The binder covers a patch of helix and neighbouring loops on an Acinetobacter Knr4/Smi1-like domain-containing protein, a surface mixing charged, polar and hydrophobic side chains.

Target sequence: MRLGQAIEENLEKRNQIIKRMNHVLTLDKDYIEFLEKFKNNEIIPDIIIWGYEESLKENRYLQEKYPEIAQQLWGIGCTGQGDKWFLDKKESPTVLFYDHNQGEYQSIDQFLSLNINFKDFLTMAFHYQALEQELDKNENLSKDEQEKFKQTMSTISKDLYALYPFKYF

Starting minibinder sequence: MTLKEKLFSELLKIIEDEVASGSTLYAEDIIEAEVYDVIAKYGLKEHEEKIMKYVDMAVTAVANNSYELAKKIAKELTEMILEINS

This is the structural model for those sequences.
Amino acid sequence: MRLGQAIEENLEKRNQIIKRMNHVLTLDKDYIEFLEKFKNNEIIPDIIIWGYEESLKENRYLQEKYPEIAQQLWGIGCTGQGDKWFLDKKESPTVLFYDHNQGEYQSIDQFLSLNINFKDFLTMAFHYQALEQELDKNENLSKDEQEKFKQTMSTISKDLYALYPFKYF
Amino acid sequence: MTLKEKLFSELLKIIEDEVASGSTLYAEDIIEAEVYDVIAKYGLKEHEEKIMKYVDMAVTAVANNSYELAKKIAKELTEMILEINS
Repeated sequence: MRLGQAIEENLEKRNQIIKRMNHVLTLDKDYIEFLEKFKNNEIIPDIIIWGYEESLKENRYLQEKYPEIAQQLWGIGCTGQGDKWFLDKKESPTVLFYDHNQGEYQSIDQFLSLNINFKDFLTMAFHYQALEQELDKNENLSKDEQEKFKQTMSTISKDLYALYPFKYF
Repeated sequence: MTLKEKLFSELLKIIEDEVASGSTLYAEDIIEAEVYDVIAKYGLKEHEEKIMKYVDMAVTAVANNSYELAKKIAKELTEMILEINS
């Protein structure tokens, strides 16, 4: 996958080669490309995507404390409040969310799937970044602007707006 | 903070964070990558090979859960960097 040029220009870049990418236990090619090209990046406070080293640290913790979760999921990021983002380890991986208010991980049933891959997750993240920038200028969106945003999310994936855990309007 | 203090603090944190994890899983890869970042930050590319020799020693500190060894390695590496870069 290639990220759009404007997106790539907004992300902090990685300069070091990753010697052992096989440590990363998800099959999402676009996520692997992200790790190769970029460092830790906060796209918005609710979507912080870890670079290679931080993903290893966090997934080591997950494997050691919660091995049944780690067998099924690879952690990819967090929110500023301690929620976590994941990719599953299936052939066509999807992004999942864990609300930190649920406490310690116990089972996969606690995770909310957005039913999108990493590329679409990243695309969605930049649309929310643009929304935050617009709301910083104009405290509210019109009904038409709200509907257009919902339609943009629906273009990415049918239920994405409803599934995304944070609402702006 | 002086350059020596800043460099020591950064190198020590790299090793101590891995000692605190209590695990050698991924430790070599994490320490390597973070030391490469220090190399880039301080313009130390010409000395990369010498600096990277310390990674195995740092992993040994992790394997032994030794903060004392972590401090020794960070100090020796800091002093070596300042001497060769002066």

The target's helical stretch runs from Tyr52 to Glu64, and its loops include Gln16, Lys19, Arg20 and His23. Every structure and effect on binding described here is computed, not measured. Each mutant is built on and compared with the template, the best binder so far.

## A40G

Is A40G worth synthesizing for tighter binding? Probably not; predicted binding is about unchanged. Neither alanine nor glycine at this site in the binder's second helix holds a steady contact with the target. The template keeps Ala40.

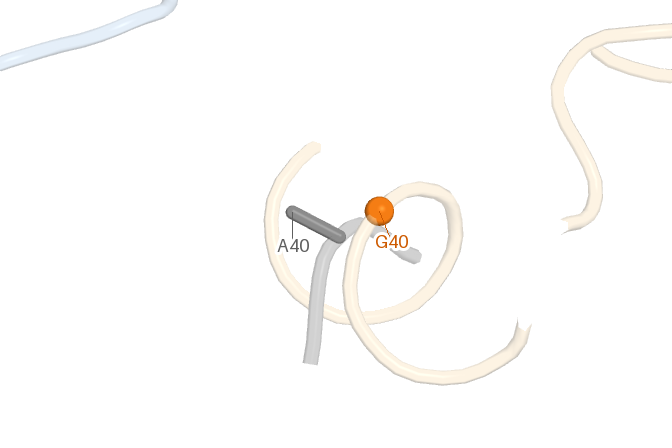
A40G, with no target residue near enough to draw; close-ups show old side chains gray, new ones orange and target residues blue. Throughout, dashed lines are the polar contacts of just the one model drawn; the text follows the consensus of the predictions, so the two can differ.

## D29N and E32W

Would D29N with E32W be worth keeping? No, predicted binding declines. In the template's second helix, Asp29 pairs with target Arg20 and hydrogen-bonds to His23, while binder Glu32 pairs with target Lys19 and Arg20. The mutant cannot be placed reliably. Removing acids beside this basic loop plausibly hurts, though neither mutation is tested alone.

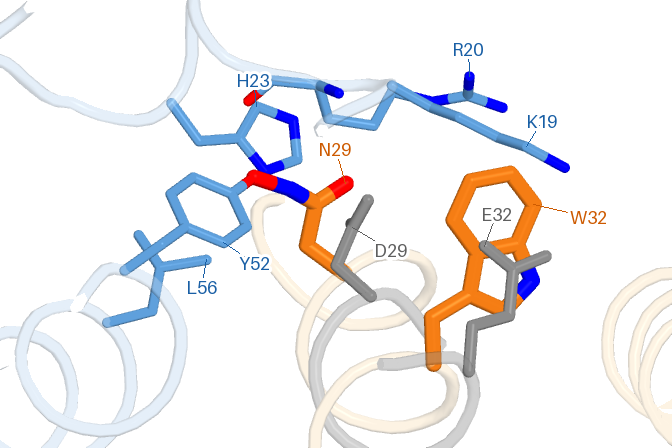
D29N and E32W with target Lys19, Arg20, His23, Tyr52 and Leu56.

## A33P

A33P: good idea or bad idea? Good idea; predicted affinity rises, and proline joins the template. Both residues rest against target Glu53. Binder Glu32 loses its salt bridge to target Arg20, but binder Asp37 no longer sits close to target Glu53, so relief of repulsion may explain the gain.

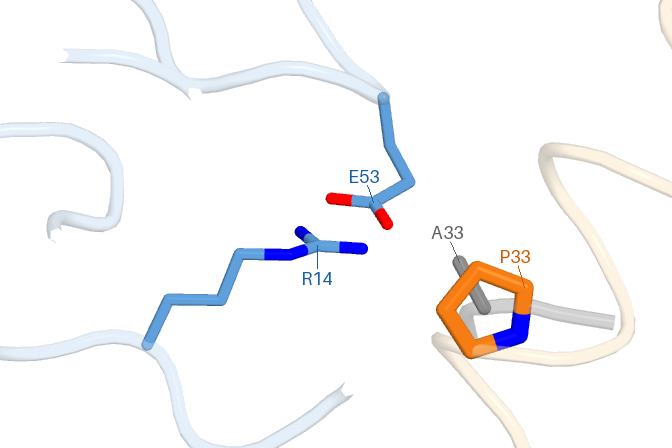
A33P with target Arg14 and Glu53.

## Y26N and D29P

Do Y26N and D29P make the binder stickier? No, it is predicted to be far less sticky, with no dependable pose. The template's loop residue Tyr26 lies against target His23, Leu56 and Arg60. Asparagine lacks its broad ring, and proline lacks the charge that binder Asp29 offers target Arg20. Either loss could be responsible.

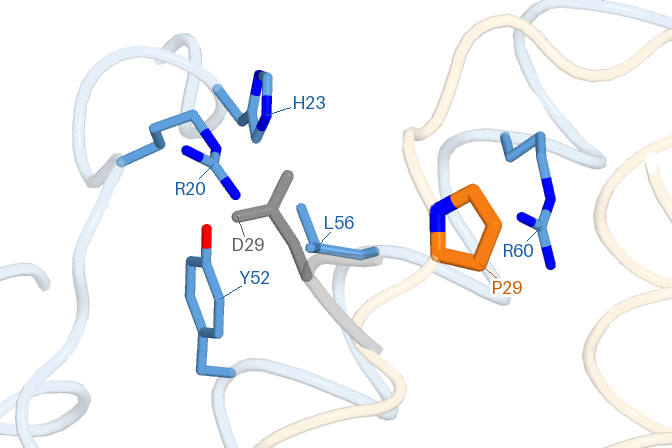
D29P, laid onto the earlier design's pose, with target Arg20, His23, Tyr52, Leu56 and Arg60.

## E34Y

Is E34Y worth making for tighter binding? No, it is expected to bind worse. Glu34, in the binder's second helix, forms a salt bridge with target Lys57, whereas tyrosine finds no lasting partner. Charge seems more useful here than bulk.

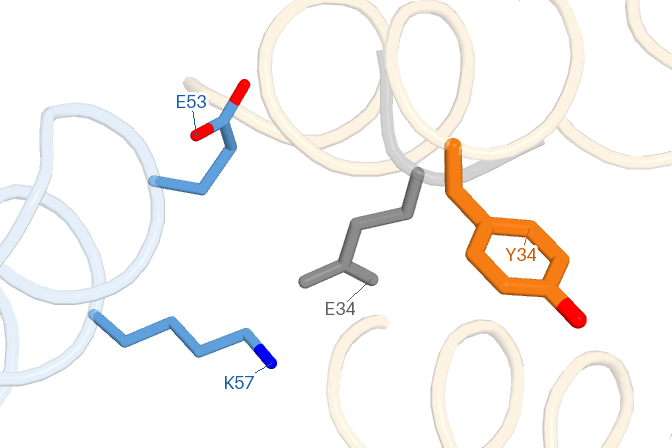
E34Y with target Glu53 and Lys57.

## Y36E

If Y36E were adopted, would it be worth keeping? Yes, modelled binding improves, and it enters the template. Both side chains lean on target Gln16 from the second helix, so the contacts do not explain the gain. An acid may simply suit the nearby basic loop.

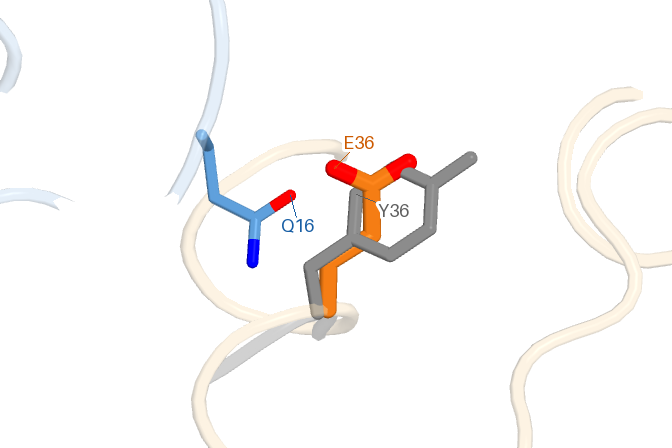
Y36E with target Gln16.

## Y26F and K50L

Y26F plus K50L: good or bad for binding? Bad; predicted binding drops sharply, and the mutant's placement is uncertain. Phenylalanine keeps the ring that meets target His23, Leu56 and Arg60 in the template, but lacks the hydroxyl. Lys50, in the binder's third helix, has no steady target contact. That casts suspicion on the missing hydroxyl, although K50L could act through the binder's fold.

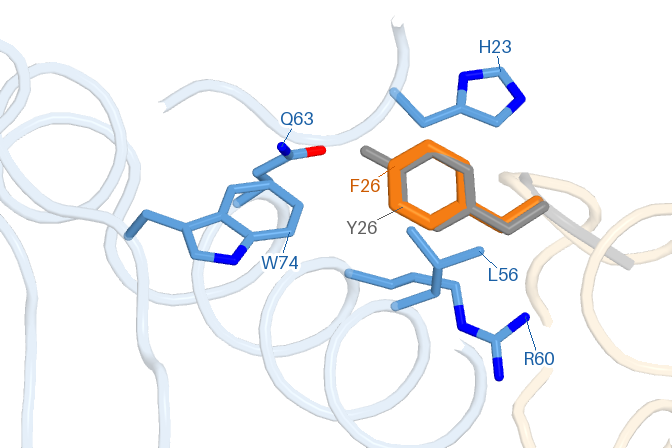
Y26F with target His23, Leu56, Arg60, Gln63 and Trp74.

## P33A

Does P33A make this binder stickier? No, less sticky by prediction. The template's Pro33 touches target Gln16 and Glu53, while alanine reaches only Glu53. Target Arg20 trades its salt bridge from binder Glu28 to Glu32, and binder Asp37 again approaches target Glu53, consistent with repulsion mattering. The template retains proline.

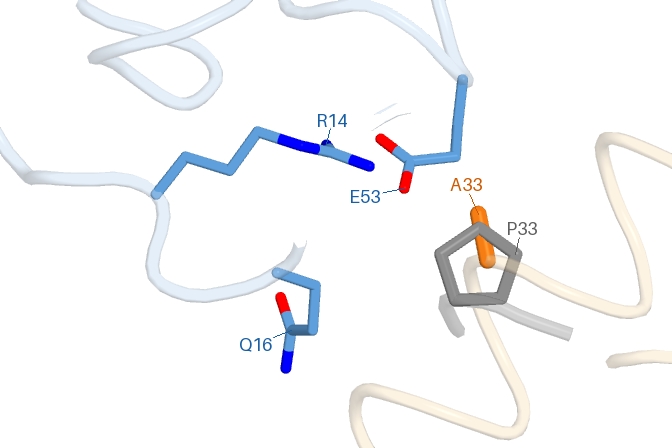
P33A with target Arg14, Gln16 and Glu53.

## I30L and M52Y

Is the I30L, M52Y mutant worth synthesizing? No, it is predicted to bind far worse, and no reliable pose emerges. Binder Ile30 nestles against target Leu56 and Lys57, while Met52, in the binder's third helix, only grazes target Lys19. Leucine's different branching may fit poorly, or tyrosine may crowd its surroundings; the effects cannot be separated.

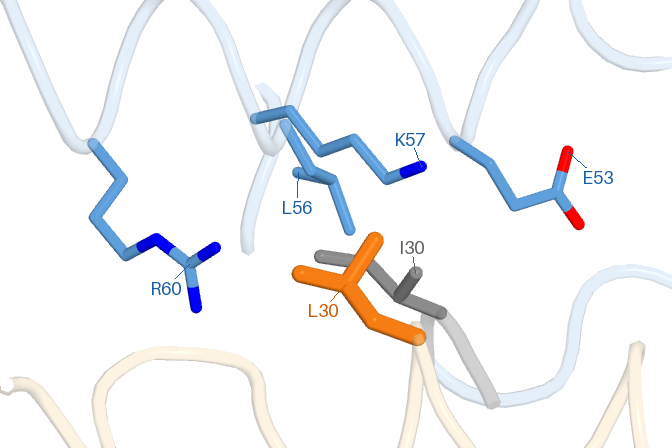
I30L with target Glu53, Leu56, Lys57 and Arg60.

## L25M and E48D

Would L25M and E48D be worth adopting? Yes, computed binding improves, and both pass into the template. In the binder's loop, Met25 rests on target Arg60 and hydrogen-bonds to it through the backbone, just as leucine does. The shorter Asp48, in the binder's third helix, gives up a salt bridge to target Lys19, and binder Asp37 loses one to target Lys39. These contacts leave the gain unexplained, and neither mutation can claim it alone.

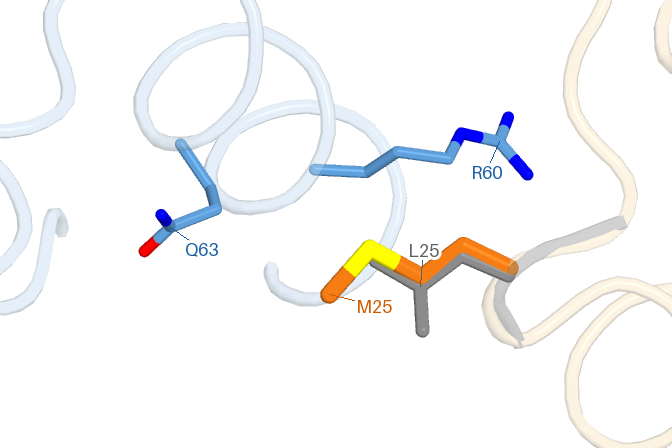
L25M with target Arg60 and Gln63.

## P33K

Is P33K a good idea or a bad one? Bad; predicted affinity falls steeply. Lysine touches target Gln16 and Glu53 as proline does, but its neighbours shift. Binder Met25 and Asp29 gain contacts with target Gln63 and Tyr52, respectively, while binder Ile30 and Glu36 lose target Leu56 and Gln16. The long side chain may disturb how the helix sits.

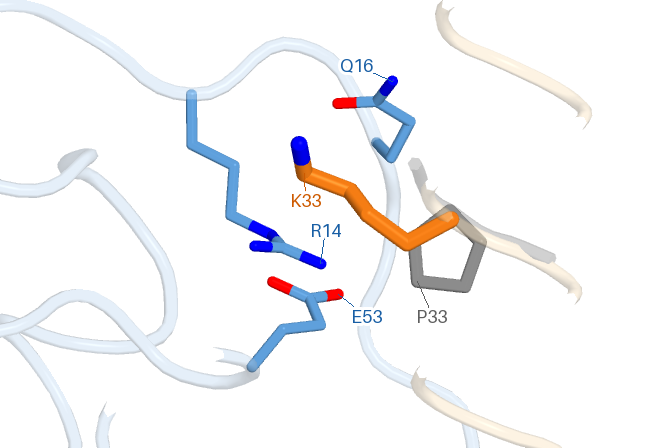
P33K with target Arg14, Gln16 and Glu53.

## S21R

Does S21R make the binder stickier? No, far less sticky in the prediction. Ser21, in the binder's first helix, just brushes target Arg60. Arginine puts a positive charge beside that positive residue, so repulsion is the likely cause.

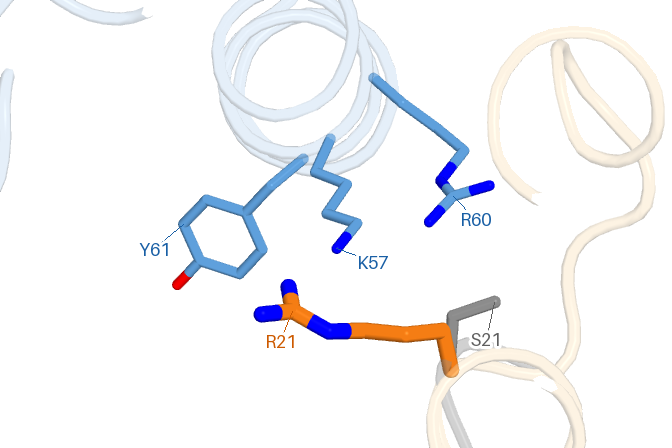
S21R with target Lys57, Arg60 and Tyr61.

## E18G

Is E18G worth making to tighten binding? No, it is expected to bind much worse, and its pose is unresolved. Glu18, in the binder's first helix, forms a salt bridge with target Arg60. Glycine removes that charge and may also loosen the helix.

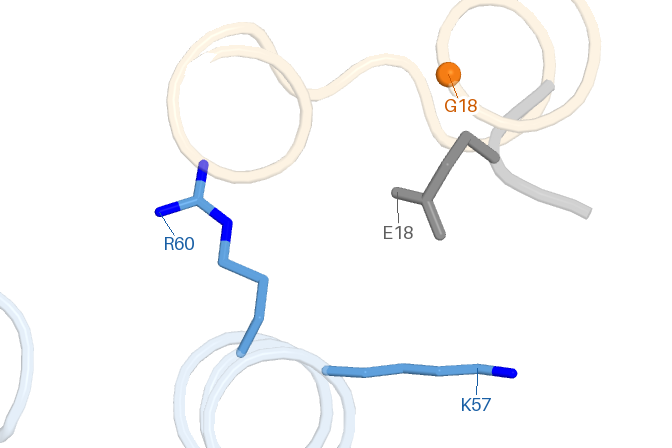
E18G with target Lys57 and Arg60.

## I30R and E32I

If I30R and E32I were adopted, would they be worth keeping? No, modelled binding declines steeply, with no trustworthy placement. Binder Ile30 lies against target Leu56 and Lys57, where arginine probably brings unwelcome charge. E32I also removes the acid paired with target Lys19, so both may contribute.

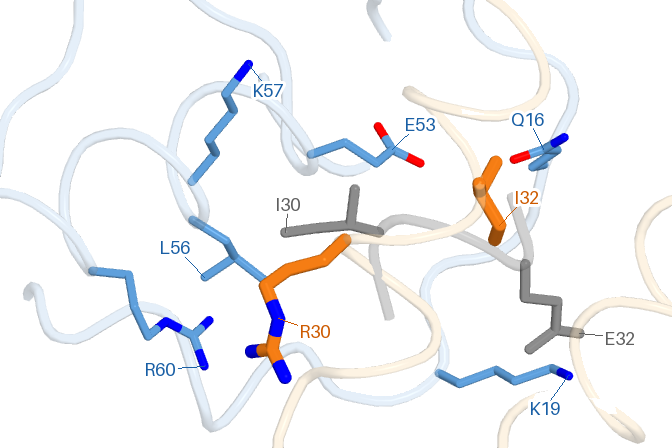
I30R and E32I with target Gln16, Lys19, Glu53, Leu56, Lys57 and Arg60.

## P33A and A40G

P33A with A40G: good idea or bad idea? Good idea; predicted affinity rises, and both are kept. Binder Ala33 leaves target Gln16 but touches Tyr52 and Glu53, and its backbone hydrogen-bonds to target Arg14. Binder position 40 now skims target Asn15 instead of Gln16. Binder Asp37 gains a salt bridge to target Arg14, binder Asp29 a hydrogen bond to target Asn22, and binder Met25 a contact with target Gln63. Binder Glu28 and Asp29 both release target Arg20.

On earlier templates, P33A alone is unfavourable and A40G neutral, so the gain seems to depend on their combination or on the surrounding sequence.

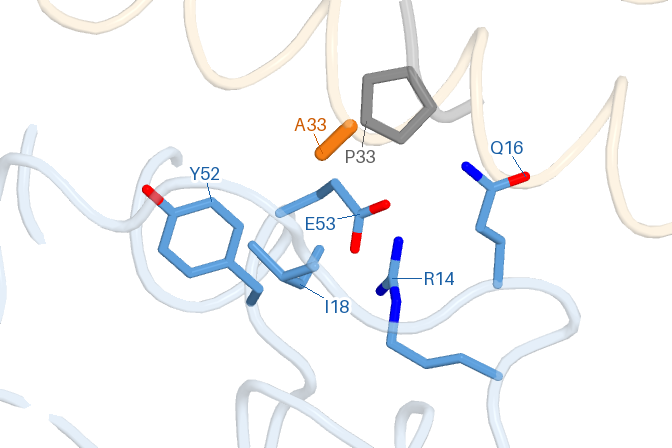
P33A with target Arg14, Gln16, Ile18, Tyr52 and Glu53.

## What the target wants

The best design carries L25M, Y36E, A40G and E48D. It is predicted to bind far better than the start, with a confidently modelled interface.

Final sequence: MTLKEKLFSELLKIIEDEVASGSTMYAEDIIEAEVEDVIGKYGLKEHDEKIMKYVDMAVTAVANNSYELAKKIAKELTEMILEINS

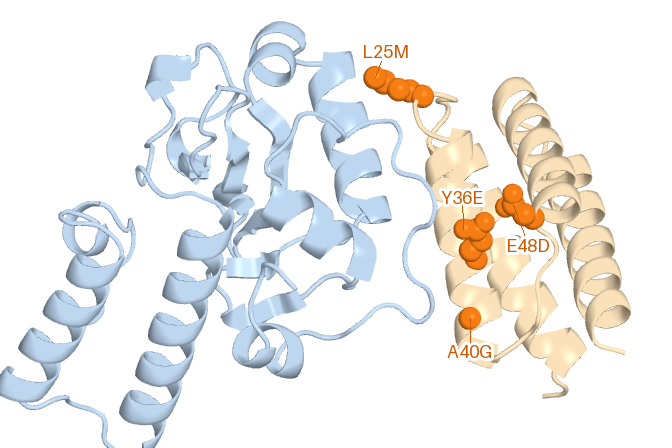
The final complex, with the target pale blue, the binder pale orange and side chains that differ from the start as orange spheres.

The predictions favor acids around a hydrophobic centre. Binder Glu18 and Glu34 pair with target Arg60 and Lys57, respectively, while binder Met25, Tyr26 and Ile30 cover the surface around target Leu56 and Arg60. Along the target's loop, binder Asp29 hydrogen-bonds to target Asn22 and His23, and binder Asp37 engages target Arg14, Asn15 and Gln16. Binder position 36 fares better with glutamate than tyrosine, and position 33 suits a compact residue, proline or alanine depending on context.

The predictions disfavor positive side chains at binder positions 21 and 33, and loss of the acids at 18 and 34. Replacing binder Tyr26, Asp29, Ile30 or Glu32 also looks risky, though that evidence comes only from paired mutations.